The site on this target, a muconolactone isomerase domain-containing protein from an Actinomycetes bacterium, posed a mixed chemical problem. Along a helix and a neighboring strand, alanines, valines and leucines lay among acidic side chains and arginines, so a binder had to cover nonpolar surface while accommodating both kinds of charge. Every structure and binding outcome described here was computed, not measured.

Target sequence: MLFHVDARIPEGVDITPLLADEVAAVAELRRIGFIEQLFRRPDGSGAYLIVESESEATAQDTLDALPFPRAGLMVMYVTAIERM

Starting minibinder, 94 residues: GKKPLKATLILEREEENGEIVYTLTVTTEDGKEYVVEFEQDFLEFFIGEKLEDFEATESEEYSISDAKSPVERKILEIGAAYLRIVYGVEIEVN

The two are predicted to dock like this:
């Protein structure tokens, strides 16, 4: 199943301490095929992702384990989608 | 506690099928070798700096603290994070 992810970094949050960790974890999720597409908002406020997972719950669990959301630096909104 | 391992890091920049790829080879003091690859476009979006003016070559033994530029240090730090997250391996970052 495919999911759209709206990933938001709240105003005033400092991501610098965990940036290397996040980049590394995202790279692995891309390599294994969980993240199919990644779009960065140019203002640095977040990203949009297209992910593939067995269920919304599994997608959410995988995303919540990423360094940014795990540390409370990012809020992620997951919506089921279909390819047209 | 588990002690971070000493390691030798070699950072290389290669062109593969029209794409620029950075390859980090890490050899830990216990003799194990890890290879991590990152596409240039992927790194540039996260680092926020262009990498085209950066040339990485094979270097001798050195730690992350031996990085000669802020960009090189960021790439080495991402590689170290990848080893920790993906392989469960911590290396010294002095």
């Amino acid at each position: 199943m495919l999911f759209h992810v709206d990933a938001r970094i709240p105003e005033g949050v400092d991501i610098t301490p965990l940036l290397a960790d996040e980049v590394a974890a995202v790279a692995e999720l891309r390599r294994i095929g969980f993240i199919e597409q990644l779009f960065r908002r140019p203002d640095g406020s977040g990203a949009y992702l297209i992910v593939e997972s067995e269920s919304e719950a599994t997608a959410q669990d995988t995303l919540d384990a990423l360094p940014f959301p795990r540390a409370g630096l990012m809020v992620m909104y997951v919506t089921a989608i279909e390819r047209m | 506690g588990k002690k971070p391992l000493k390691a030798t890091l070699i950072l290389e920049r290669e062109e593969e099928n029209g794409e620029i790829v950075y390859t980090l080879t890490v050899t830990t003091e216990d003799g194990k070798e890890y290879v991590v690859e990152f596409e240039q476009d992927f790194l540039e979006f996260f680092i926020g700096e262009k990498l085209e003016d950066f040339e990485a070559t094979e270097s001798e033994e050195y730690s992350i603290s031996d990085a000669k530029s802020p960009v090189e240090r960021k790439i080495l730090e991402i590689g170290a994070a990848y080893l920790r997250i993906v392989y469960g391996v911590e290396i010294e970052v002095n």

The first mutant was Y82E, in the binder's third helix, where Tyr82 lay against target Ala24 and Glu28 and hydrogen-bonded to the latter. Predicted binding was greatly reduced. Glu82 kept neither interaction and sat close to target Glu28, so charge repulsion probably compounded the lost packing.

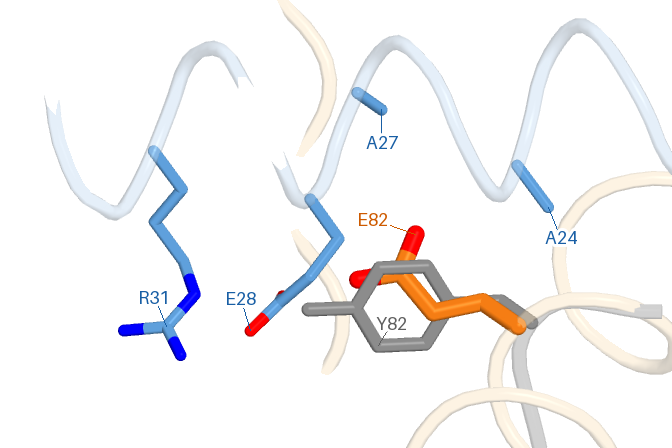
Y82E is shown with target Ala24, Ala27, Glu28 and Arg31, with the old side chain in gray, the new one in orange and target residues in blue. Here and below, any dashes link polar atoms that lie close in one sampled model; the discussion ignores those that don't recur across predictions.

A81K changed the adjacent alanine, which touched target Ala20 and Asp21. The mutant was far inferior to the starting design by the score. Lys81 kept both contacts and added a salt bridge to Asp21, while binder Ile85 shifted from target Asp21 to Ala24. A long side chain may have disturbed the seating of the helix by more than an ion pair could repay.

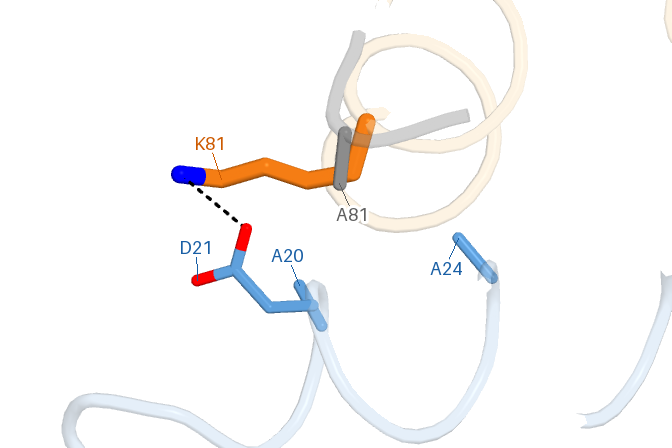
A81K is shown with target Ala20, Asp21 and Ala24.

T23V replaced a threonine in the binder's second strand that had no persistent contact with the target. Predicted binding was improved, and this became the working design. The valine made no steady contact either. Binder Phe45 gained packing against target Leu38, but that had also happened in both earlier mutants, so the contacts did not explain the gain. Valine suits strands and may have stabilized the fold.

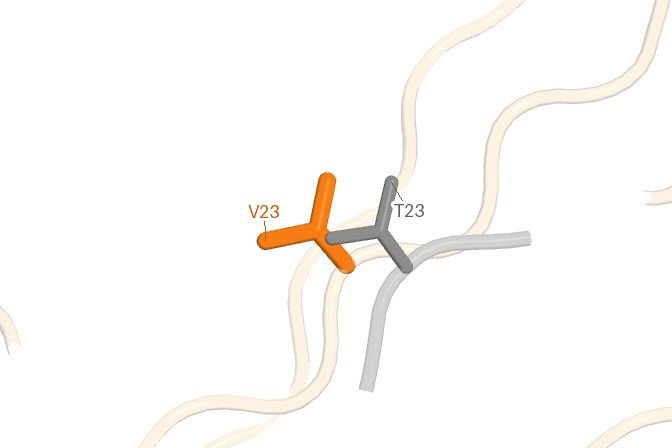
T23V is shown, with no target residue close enough to draw.

F46Y added a hydroxyl to a ring in the binder's first helix that rested on target Val23, Val26 and Leu38. The mutant was predicted to bind much more weakly than the working design. Tyr46 kept target Val23 but left the other two for Leu19 and Ala20. Burying an unpaired hydroxyl is costly, which plausibly drove the ring away from its nonpolar patch.

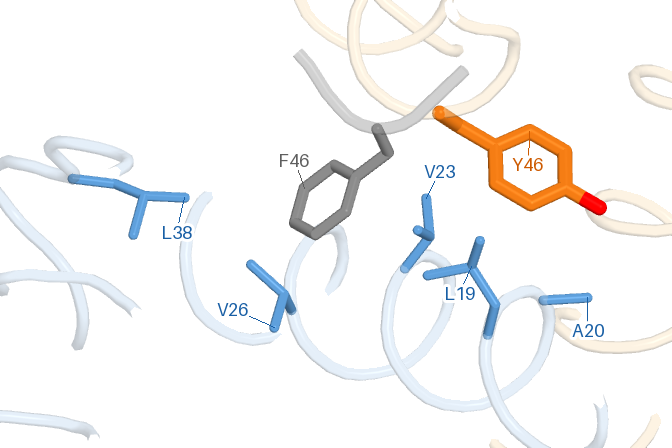
F46Y is shown with target Leu19, Ala20, Val23, Val26 and Leu38.

One position earlier, F45L replaced a ring that spanned Leu38, Phe39 and Arg40 on the target strand. Predicted binding was essentially unchanged, and the replacement was not kept. Leu45 still reached target Leu38 and Arg40, suggesting that a smaller hydrophobic side chain could do most of this job.

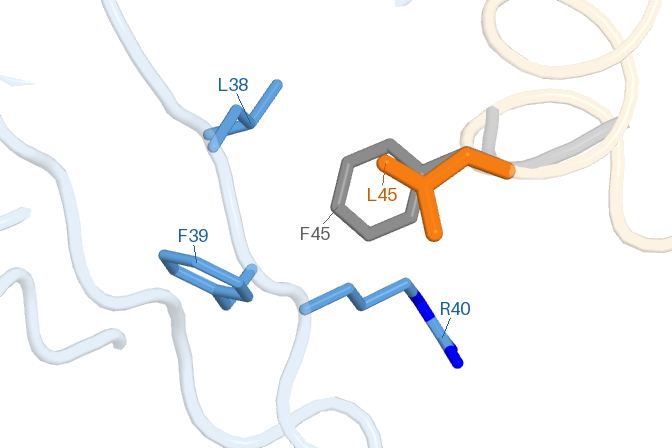
F45L is shown with target Leu38, Phe39 and Arg40.

A81I put a branched, nonpolar side chain where the binder's alanine met target Ala20 and Asp21. It underperformed in silico. Ile81 additionally touched target Ala24, but binder Ile85 moved from target Asp21 to Ala24 and Ala25, and binder Phe45 lost target Phe39. As with lysine, extra bulk here seemed to displace other contacts.

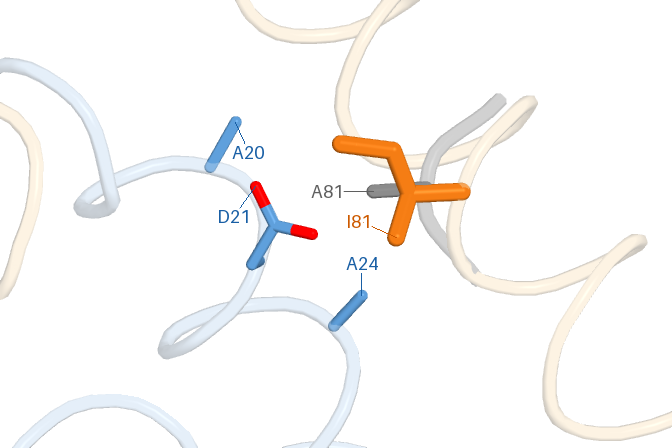
A81I is shown with target Ala20, Asp21 and Ala24.

F42M+F45W+I85W changed three hydrophobic residues. Phe42, in the binder's first helix, had covered target Val23, Val26, Ala27 and Arg30, while Phe45 lay on the target strand and Ile85 on target Asp21. The mutant was inferior by the score. Met42 retained only target Val23, Trp45 met target Leu19, Val23 and Arg40, and Trp85 reached target Ala25, Ala65, Leu66 and Pro67. Binder Phe46 lost target Val26 and Leu38. The new contacts apparently did not make up for the disrupted central packing, though no single replacement could be blamed.

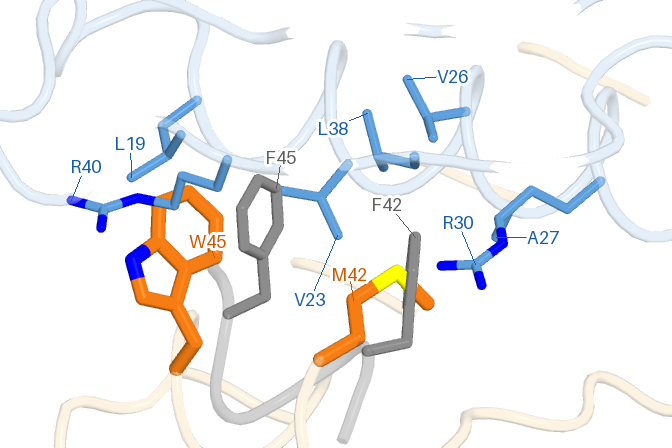
F42M and F45W are shown with target Leu19, Val23, Val26, Ala27, Arg30, Leu38 and Arg40.

E39Q+Y82K+V86A altered binder Glu39, a third-strand residue salt-bridged to target Arg30, along with binder Tyr82 and Val86, which both touched target Glu28. Predicted binding was sharply reduced. The complex could not be modelled reliably, so there was no evidence that Lys82 paired with the target's glutamate, and the three effects could not be separated.

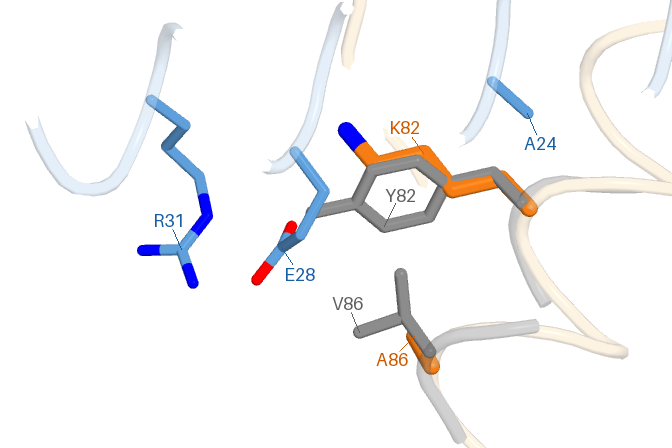
Y82K and V86A are shown with target Ala24, Glu28 and Arg31.

I78V+Y82R+V86N lay entirely in the binder's third helix, where Ile78 contacted target Ala20 and Val23 and the other two residues met target Glu28. This mutant underperformed by a wide margin in silico. Its placement on the target was too uncertain to read contacts from. All three mutants lacking Tyr82 had fared badly, consistent with a need for that ring, although only Y82E isolated the position.

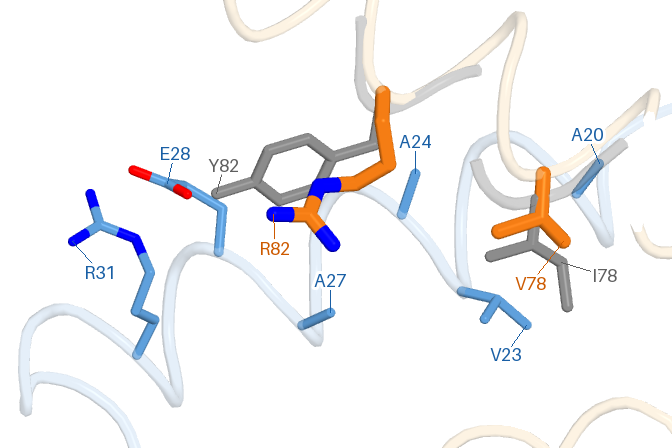
Y82R and I78V are shown with target Ala20, Val23, Ala24, Ala27, Glu28 and Arg31.

K74A shortened a lysine earlier in the same helix that had no steady partner on the target. Predicted binding stayed about the same, and the working design kept its lysine. Ala74 also lacked a partner, so this charge seemed to matter little to the interface.

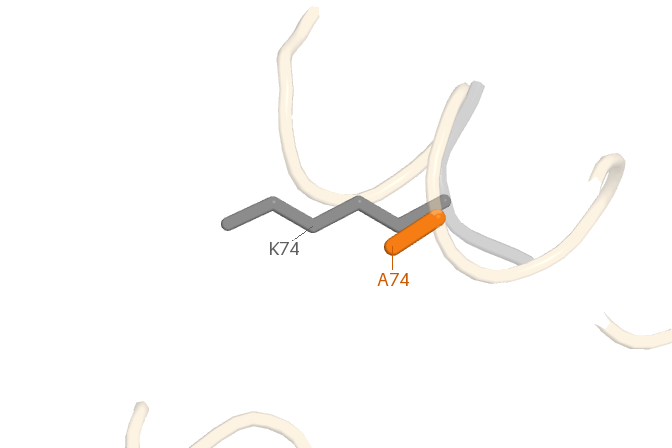
K74A is shown, with no target residue near enough to draw.

R84Y replaced the third-helix arginine that formed a salt bridge with target Asp21. By the score, the mutant was far inferior. Tyr84 found no lasting contact, and the only gain elsewhere was binder Ile85 touching target Ala25. Loss of the ion pair was the likely cause, since a neutral ring cannot supply the same attraction to a carboxylate.

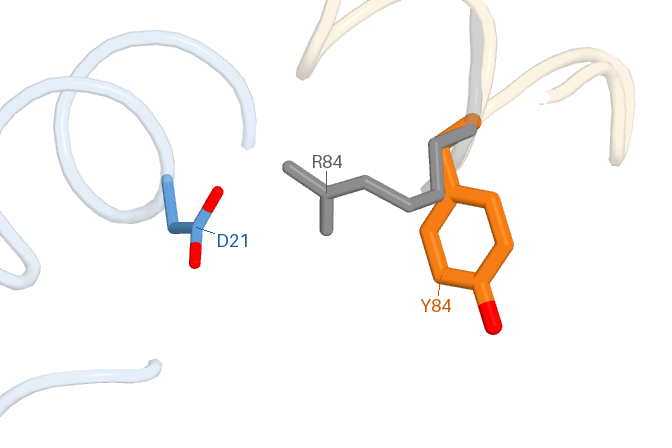
R84Y is shown with target Asp21.

E49P+A56P+T57S changed Glu49 in the binder's second helix and two loop residues, none in regular contact with the target. The mutant outperformed the working design in silico, and all three replacements were carried forward alongside T23V. The new residues also made no steady contacts, leaving the gain unexplained by the interface. Prolines restrict the backbone and might have helped hold the binder in shape, but the individual contributions were unknown.

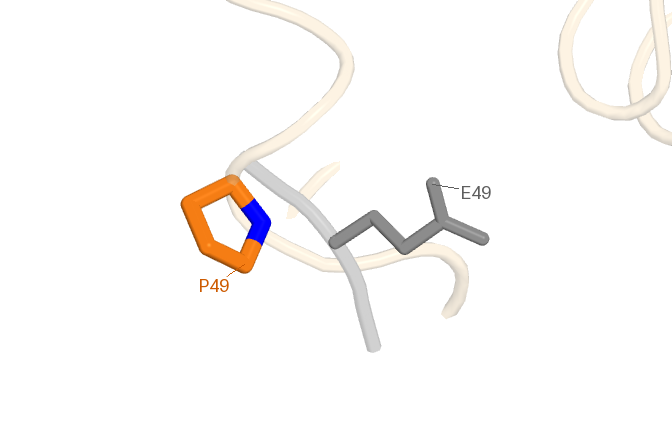
E49P is shown, with no target residue close enough to draw.

F42L+A81R+R84H altered the binder's ring over target Val23, Val26, Ala27 and Arg30, its alanine against target Ala20 and Asp21, and its arginine paired with that aspartate. The mutant was predicted to bind more weakly than the new working design. Leu42 touched only target Ala27, His84 had no steady partner, and binder Phe46 lost target Leu38. Salt bridges formed from binder Arg81 to target Asp21 and from binder Asp41 to target Arg30, but apparently could not offset those losses.

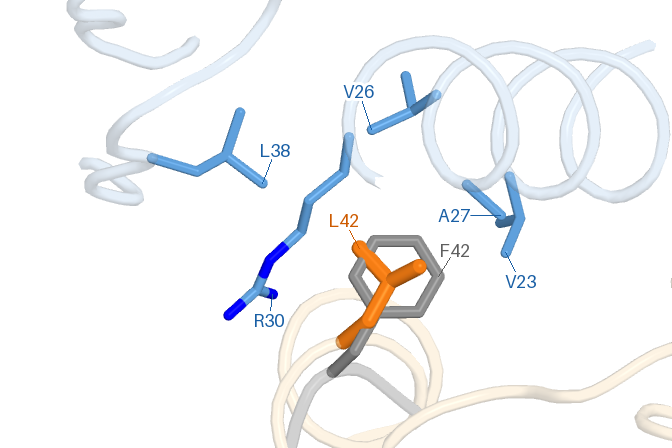
F42L is shown with target Val23, Val26, Ala27, Arg30 and Leu38.

R73K exchanged one basic residue for another at a third-helix position that did not consistently touch the target. The two designs were roughly level by the score, and Arg73 stayed. Lys73 likewise made no steady contact, and conserving the charge probably left little to change.

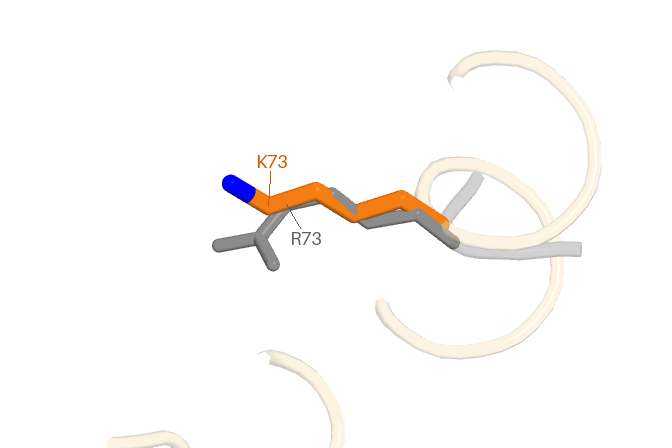
R73K is shown, with no target residue near enough to draw.

E39L+R84H+V86S replaced the binder's salt-bridge partners for target Arg30 and Asp21, plus the valine against target Glu28. Predicted binding was greatly reduced. Neither Leu39 nor His84 held a contact, although Ser86 hydrogen-bonded to target Glu28. Packing along the third helix shifted, with binder Ala81 losing target Ala20 and Asp21. Removing both ion pairs may have let the binder slip, an inference in line with R84Y.

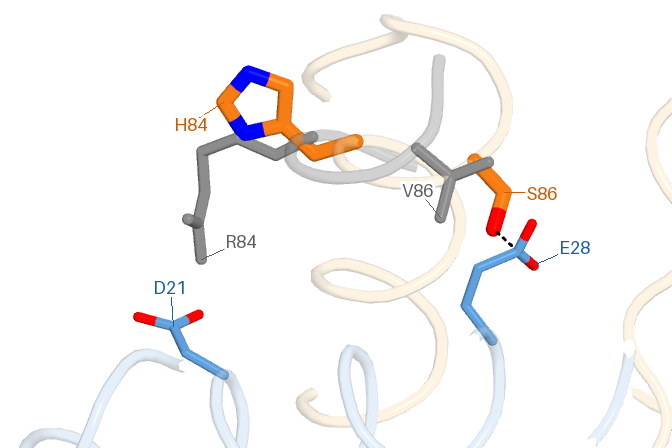
V86S and R84H are shown with target Asp21 and Glu28.

I10A trimmed an isoleucine in the binder's first strand that had no stable contact with the target. The mutant performed comparably in silico and was not adopted. Ala10 did not engage the target either, suggesting that the interface did not depend on bulk at this position.

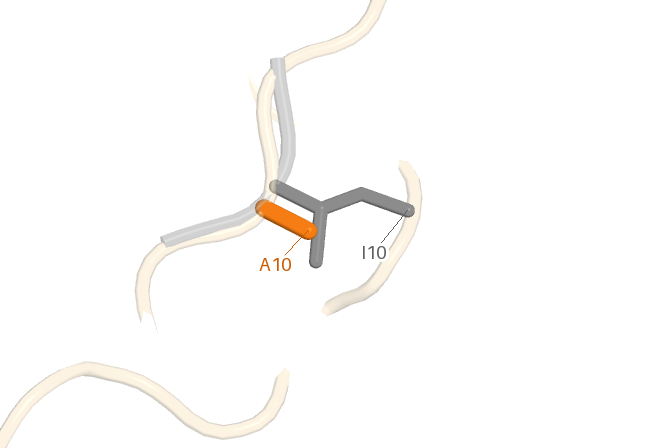
I10A is shown, with no target residue close enough to draw.

F42L+F45L+F46L converted the first helix's three rings to leucines. Phe42 had lain along the target helix, Phe45 along the target strand, and Phe46 between them on target Val23 and Leu38. The mutant was predicted to bind far more weakly. Leu42 kept target Val26, Ala27 and Arg30, Leu45 met target Val23 and Arg40, and Leu46 reached only target Leu19. None touched target Leu38. Because F45L alone had been tolerated, the loss probably arose at positions 42 or 46, or from shrinking the whole cluster.

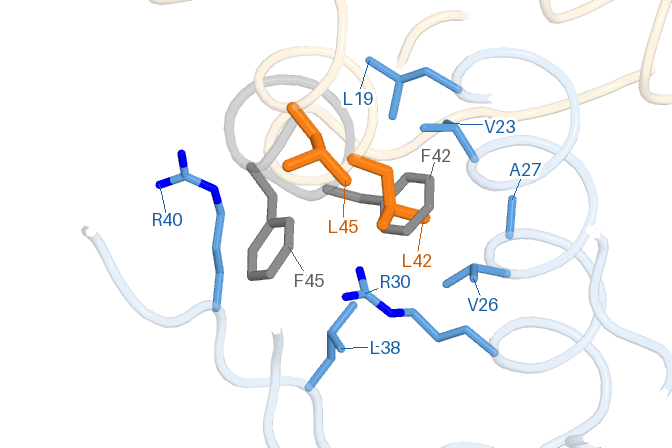
F42L and F45L are shown with target Leu19, Val23, Val26, Ala27, Arg30, Leu38 and Arg40.

F38Y+E39I+A81K changed binder Phe38, a third-strand residue resting on target Ala27, together with the glutamate paired with target Arg30 and the alanine facing target Ala20 and Asp21. It underperformed severely in silico. No dependable binding arrangement emerged. A81K had been very damaging alone and might have sufficed here, so little could be concluded about the other two replacements.

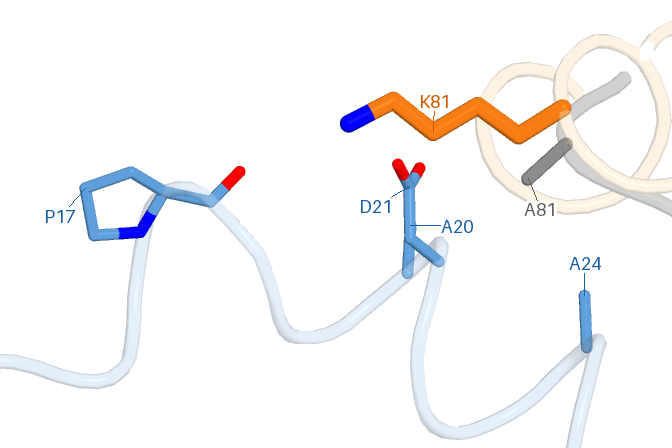
A81K is shown with target Pro17, Ala20, Asp21 and Ala24, with the mutant overlaid on the earlier design's pose.

F42E placed a carboxylate where the binder's ring covered target Val23, Val26, Ala27 and Arg30. Predicted binding was reduced. Glu42 kept target Ala27 and Arg30 and formed a salt bridge to the arginine, as did binder Asp41, but it lost both target valines. Binder Phe46 moved off target Leu38 and onto Leu19 and Ala20. Broad nonpolar coverage seemed more valuable here than additional charge pairing.

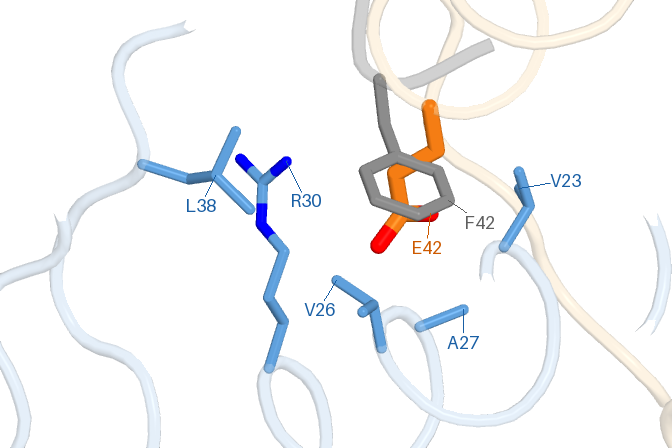
F42E is shown with target Val23, Val26, Ala27, Arg30 and Leu38.

The best design overall was T23V+E49P+A56P+T57S. It was superior to the starting design by the score, had a confidently predicted interface, and retained every original contacting residue.

Final sequence: GKKPLKATLILEREEENGEIVYVLTVTTEDGKEYVVEFEQDFLEFFIGPKLEDFEPSESEEYSISDAKSPVERKILEIGAAYLRIVYGVEIEVN

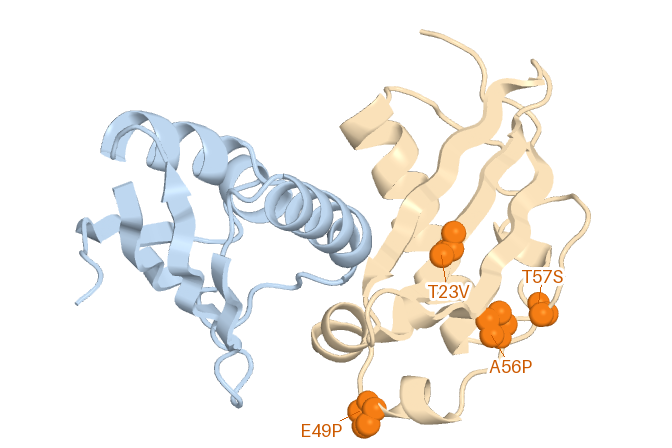
The whole final complex is shown with the target in pale blue, the binder in pale orange and the side chains that differ from the start as orange spheres.

For this target, the predictions favored an aromatic center flanked by complementary charges. Binder positions 42 and 46 did best as phenylalanines, together covering target Val23, Val26, Ala27 and Leu38, while position 45 accepted phenylalanine or leucine against the target strand. On the third helix, they favored a small alanine at 81, a tyrosine at 82 that packed against target Ala24 and Glu28 and in the final model hydrogen-bonded to Glu28 and Arg31, and an arginine at 84 to pair with target Asp21. Binder Glu39, paired with target Arg30, and the nonpolar binder residues Phe38, Ile78, Ile85 and Val86 completed the interface, though they were changed only in combinations.

The predictions argued against bulk at binder position 81, an acid at 82, a hydroxyl on the ring at 46, and trading nonpolar packing for new salt bridges. They favored preserving the contact face and seeking gains in the supporting fold, where both computed improvements arose.